# Mutating a minibinder against a staphylococcal PTS IIA subunit

The starting design was a 65-residue helical minibinder directed at PTS sugar transporter subunit IIA from Staphylococcaceae.

Target: MKHIPSNVQVVQVSPLFSEEDAHKFQTILNQKQNPILNNDALLPIDFLSVPIETDIHSTVDIFQHAERLLNQQHAISSGYIESALEREKFSSTYIGNGIAIPHGDPTKVFKSHVLMFRLQQEIAWKQHKVHLVFFLSIADKDKQVMKKIIHSIAALTEQDVKHLLKLEDEPFKQYIIDRFKE

Starting design: MRRPTEEEIEELARDYAEDFGEDPEFVRDILRSIDEAYAGSPGFSLIDLEIAFSLVMRYIRERRR

Binder helix 3 lay across the target's Ile95, Ile101, Met146 and Ile150, with polar contacts to Arg87 and His103. Helix 1 ran beside target Gln144, Lys147 and His151, while the binder's N-terminus and a loop reached target Pro106 and Phe90, respectively.

All structures and outcomes were computed, and none was measured experimentally. Each trial mutated the best binder so far, called the reference, and was compared with it.

## Trial 1: E22Q, I47E

Binder Glu22, in a loop, had no lasting target contact, while Ile47 in helix 3 rested on target His103 and Met146. The variant ranked worse and was dropped. It could not be placed reliably, possibly because a carboxylate suited that partly nonpolar patch poorly.

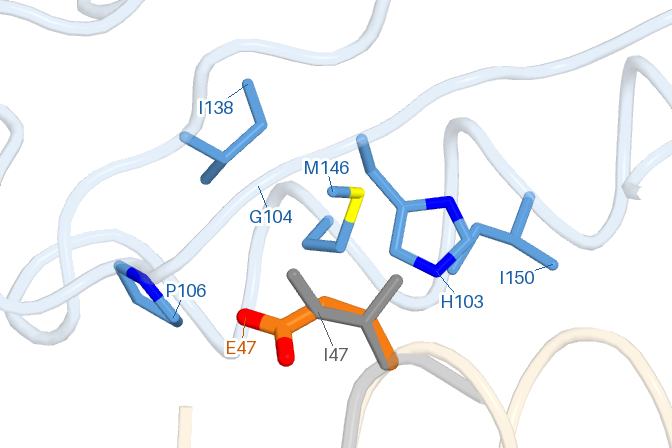
I47E near target His103 and Met146, with the old side chain gray, the new one orange and target residues blue. Only one of the repeated predictions is pictured each time, with dashes for its possible hydrogen bonds; the description keeps to bonds found in a majority of the models.

## Trial 2: S41Q, S54E

The binder's loop residue Ser41 made no persistent contact, and Ser54 in helix 3 only grazed target Ile150, His151 and Ala154. This pair far outperformed the reference in silico and replaced it. In a shifted pose, Gln41 met target Phe90, while Glu54 hydrogen-bonded to His151 and lay against it and Ala154. Longer side chains probably bridged gaps that serine left open, though neither mutation was tested alone.

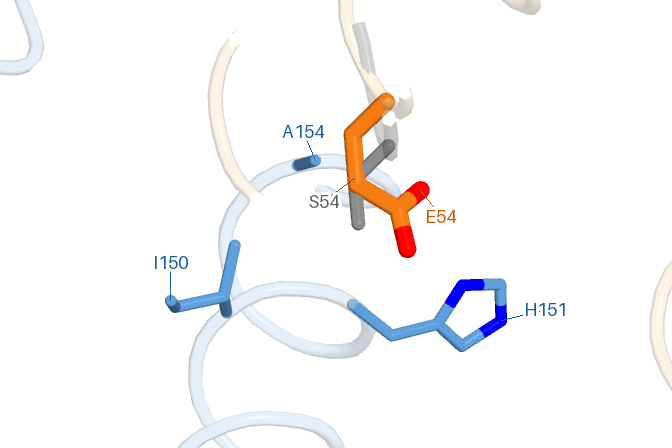
S54E beside target Ile150, His151 and Ala154.

## Trial 3: I47P, Y59R

Binder Ile47 touched target His103 and Met146, whereas Tyr59 in helix 3 had no regular partner. The result ranked better and became the reference. The binder moved, Pro47 kept only the Met146 contact, and Arg59 stayed unengaged. Proline can suit a helix's first turn, but the contacts did not explain the gain.

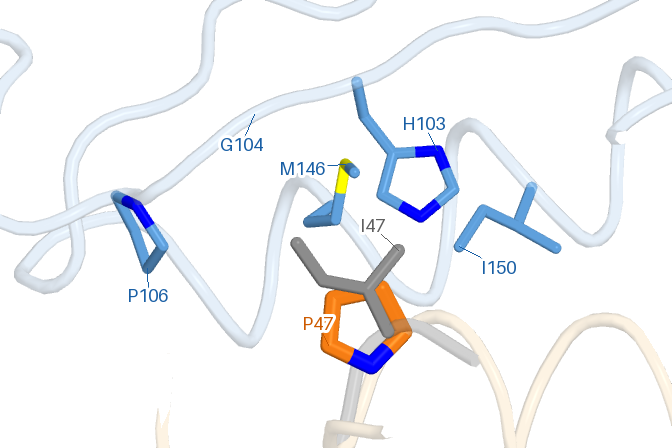
I47P near target His103, Met146 and Ile150.

## Trial 4: D15E, E50K

In helix 1, binder Asp15 formed a salt bridge with target Lys147; in helix 3, Glu50 lay against Lys147 and Ile150. The variant was far inferior by the score and was discarded.

Glu15 kept the bridge and hydrogen-bonded to target Gln144. Lys50 retained its neighbours and bonded to the backbone of target Lys143. As the pose shifted, binder Asp19 gained a bridge to Lys147, but binder Glu8 lost its bridge to Lys143. Placing a positive charge beside two target lysines may have outweighed the added bonds.

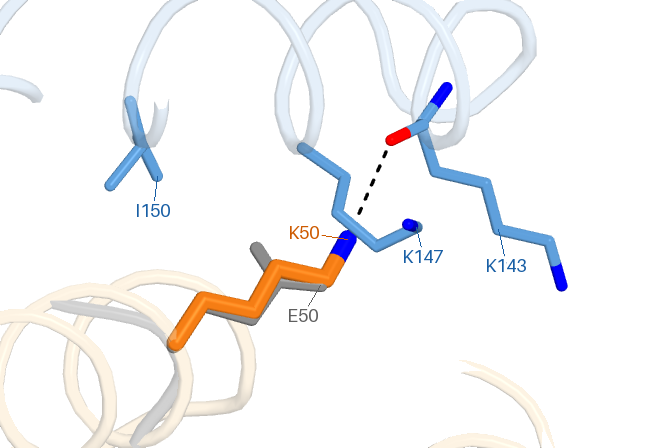
E50K among target Lys143, Lys147 and Ile150.

## Trial 5: F20N, Q41L, P42M, E54F

Binder Phe20 and Glu54 both contacted target His151, the latter with a hydrogen bond, while Gln41 and Pro42 leaned on target Phe90. The combination ranked far worse and was not kept. No dependable pose emerged. Losing both an aromatic contact and a hydrogen bond at His151 was a plausible cause, although the loop changed too.

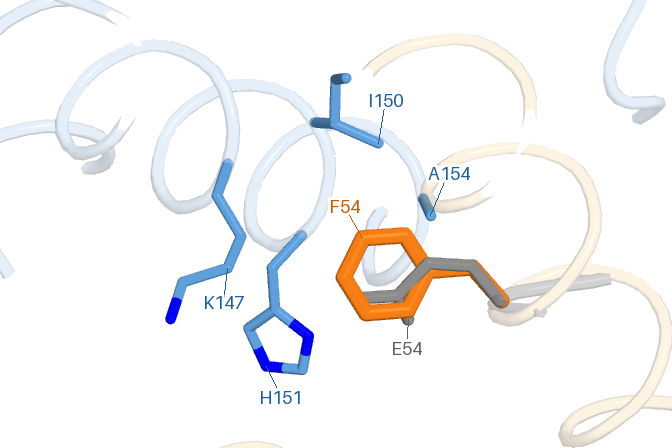
E54F near target Ile150, His151 and Ala154.

## Trial 6: Y38T, P47D

Binder Tyr38 in helix 2 brushed target Ser91, and Pro47 sat against target Met146. The pair underperformed heavily in silico, so the reference stood. Its placement was uncertain. As in trial 1, an acid at position 47 may have been a poor neighbour for methionine, though both acids came with another mutation.

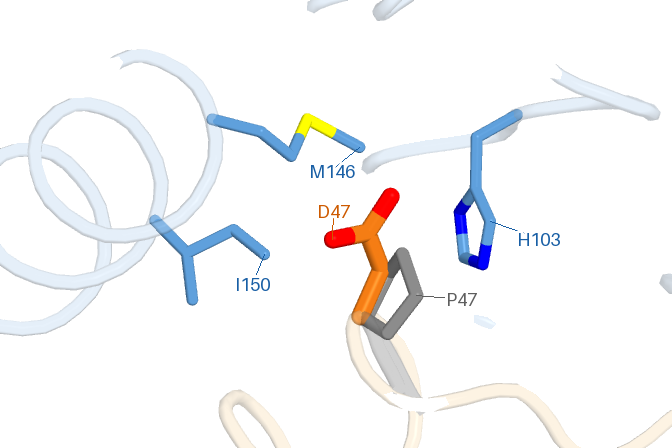
P47D near target His103, Met146 and Ile150.

## Trial 7: F20W, E36A, Q41V, E50M

Binder Phe20 touched target His151, Gln41 touched Phe90, and Glu50 touched Lys147 and Ile150; Glu36 in helix 2 had no stable contact. The variant ranked about level with the reference and was not adopted.

Trp20 and Val41 kept the same partners, Ala36 remained free, and Met50 added target Lys143 and Met146. In the altered pose, binder Asp15 and Asp19 gained polar contacts, but Leu12 left target Lys147, and Arg58 traded its bond to the target's Ile95 backbone for packing on Ala154. Gains and losses may have cancelled.

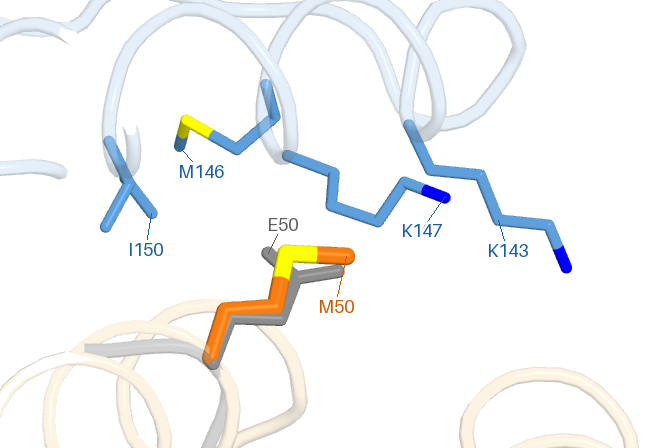
E50M against target Lys143, Met146, Lys147 and Ile150.

## Trial 8: D15Y, Q41W, E50D, R58Y

Binder Asp15 paired with target Lys147, Gln41 met Phe90, and Glu50 met Lys147 and Ile150. Arg58 in helix 3 hydrogen-bonded to the target backbone at Ile95 and Ala154. By the score this set was far inferior, and it was rejected. It gave no trustworthy pose, perhaps because the tyrosines could reproduce neither the salt bridge nor arginine's multiple hydrogen bonds.

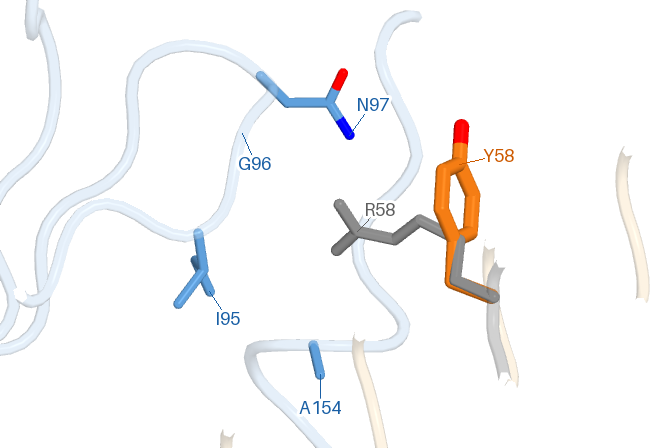
R58Y near target Ile95, Gly96, Asn97 and Ala154.

## Trial 9: E54V, L55I

Binder Glu54 hydrogen-bonded to target His151, and its helix neighbour Leu55 pressed on target Ile95. These mutations ranked far worse and were abandoned. The complex could not be modelled with confidence. Valine, like phenylalanine earlier, offered no side-chain hydrogen bond, and adjacent β-branched residues may also have strained the helix.

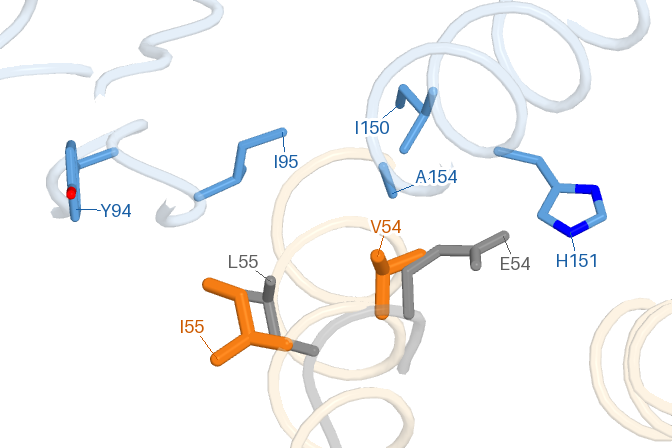
E54V and L55I near target Ile95, His151 and Ala154.

## Trial 10: Y16P, I51V

Binder Tyr16 in helix 1 lightly touched target Lys147, while Ile51 in helix 3 nestled against target Ile101 and Ile150. The variant fell far below the reference in silico and was set aside. Its binding mode was unresolved. Proline probably disrupted helix 1, and the shorter valine may have underfilled the hydrophobic patch.

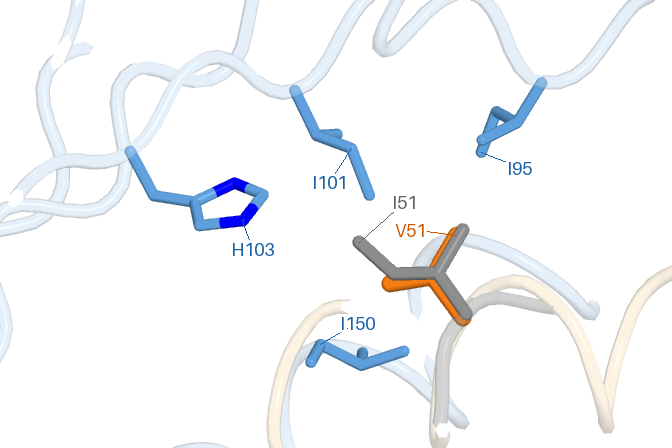
I51V near target Ile95, Ile101 and Ile150.

## Trial 11: Y16I, F20P

The binder's helix 1 aromatics, Tyr16 and Phe20, skimmed target Lys147 and rested on His151, respectively. Replacing them ranked far worse, leaving the reference unchanged. No convincing arrangement was found. Both rings were gone, and proline, lacking a backbone NH, may have distorted the helix.

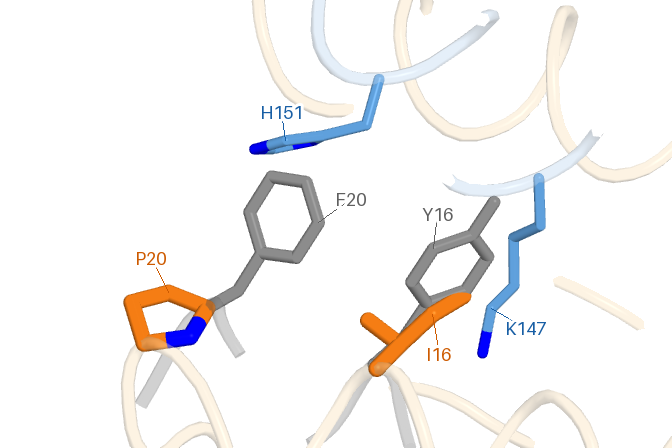
Y16I and F20P near target Lys147 and His151.

## Trial 12: Q41P, D48N

Binder Gln41 contacted target Phe90, while Asp48 in helix 3 formed a salt bridge with target Arg87 and a hydrogen bond with His103. The pair proved far inferior by the score and went no further. Its pose was unreliable. Neutral asparagine could not preserve the salt bridge, a likely cost, though proline might also have bent the loop unfavorably.

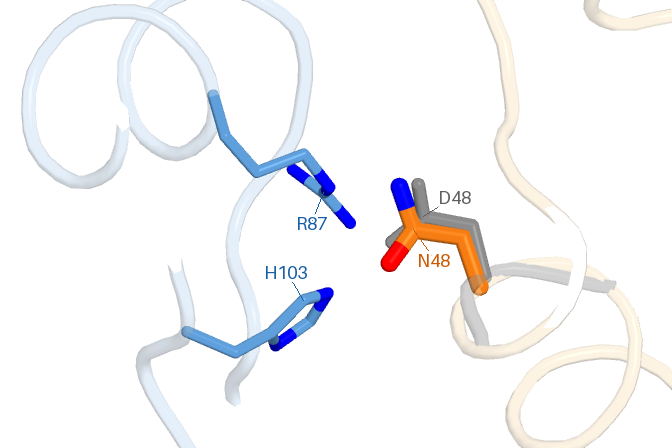
D48N beside target Arg87 and His103.

## Trial 13: D15E, E50M, A52Q, R63A

Binder Asp15 bridged to target Lys147, and Glu50 adjoined Lys147 and Ile150; Ala52 and Arg63 in helix 3 had no consistent partners. This variant outperformed the reference in silico and took its place.

With the pose adjusted, Glu15 kept the bridge and hydrogen-bonded to target Gln144, and binder Asp19 also paired with Lys147. Met50 spread across target Met146, Lys147 and Ile150, while Gln52 and Ala63 stayed out of contact. Methionine plausibly suited this surface better than the lysine that accompanied Glu15 in trial 4. However, Met50 also appeared in the neutral trial 7, so it could not be credited alone.

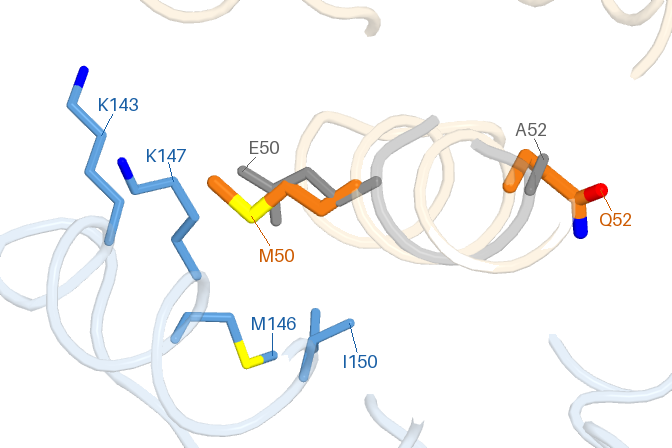
E50M and A52Q, with target Lys143, Met146, Lys147 and Ile150.

## Trial 14: P42T, D48E

Binder Pro42 lay on target Phe90, and Asp48 held target Arg87 and His103. The changes ranked worse and were not retained. Glu48 preserved both polar bonds, but Thr42 lost Phe90. Binder Tyr38 picked up that ring, and Met1 exchanged target Pro106 for His103. The missing proline contact or the longer acid may have loosened the fit.

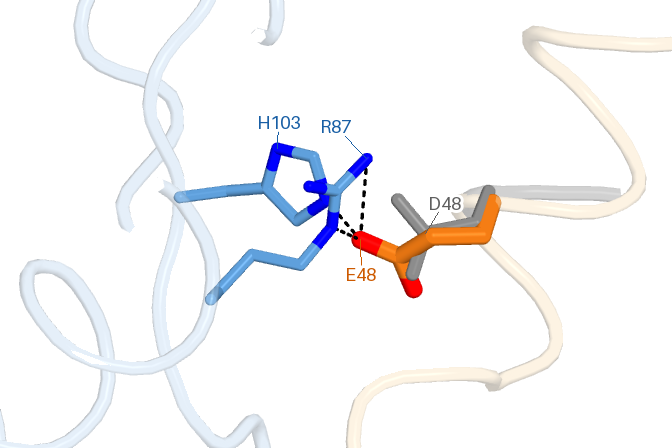
D48E beside target Arg87 and His103.

## Trial 15: M1R, L46F, D48E, R58H

Binder Met1 touched target Arg87, Gly104, Asp105 and Pro106, and Leu46 in helix 3 touched Lys143. Asp48 bonded to target Arg87 and His103, and Arg58 to the Ile95 and Ala154 backbone. The variant underperformed by a wide margin in silico and was dropped.

Phe46 and Glu48 kept their partners, but Arg1 disengaged, His58 reached only Ala154, and binder Pro42 left target Phe90 as the pose moved. These losses probably added up, with Arg1 perhaps repelled by target Arg87.

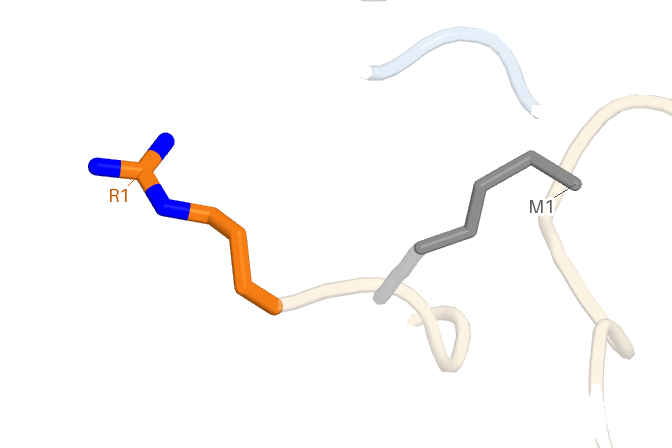
M1R at the binder's N-terminus, with no target residue near enough to draw.

## The final design

The best design came from trial 13 and ranked far better than the start, with a confidently predicted interface. It carried D15E, S41Q, I47P, E50M, A52Q, S54E, Y59R and R63A.

Final design: MRRPTEEEIEELAREYAEDFGEDPEFVRDILRSIDEAYAGQPGFSLPDLMIQFELVMRRIREARR

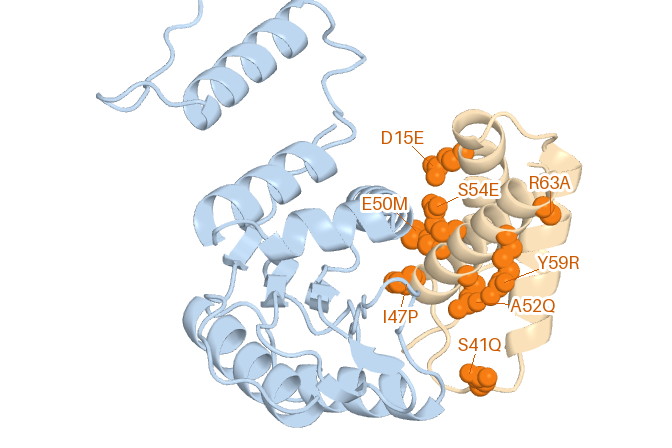
The final complex, with the target pale blue, the binder pale orange and side chains differing from the start as orange spheres.

## What the predictions favor

Because mutations came in groups, preferences at single positions remained inferences. At the centre, the predictions favored nonpolar binder side chains: Pro47 and Met50 on target Met146, Ile51 between Ile101 and Ile150, and Leu55 on Ile95.

Around them, the target's polar groups were best met by binder Asp48 at Arg87 and His103, Glu54 at His151, and Arg58 at the Ile95 and Ala154 backbone. Binder acids at 8, 15 and 19 complemented target Lys143 and Lys147. At the edges, the better designs kept Met1 by target Pro106, Pro42 on Phe90 and an aromatic residue 20 on His151.

The predictions argued against acids at binder position 47, lysine at 50, hydrophobic replacements at 54 and proline within helix 1, and against giving up the charge at 48 or the arginine at 58.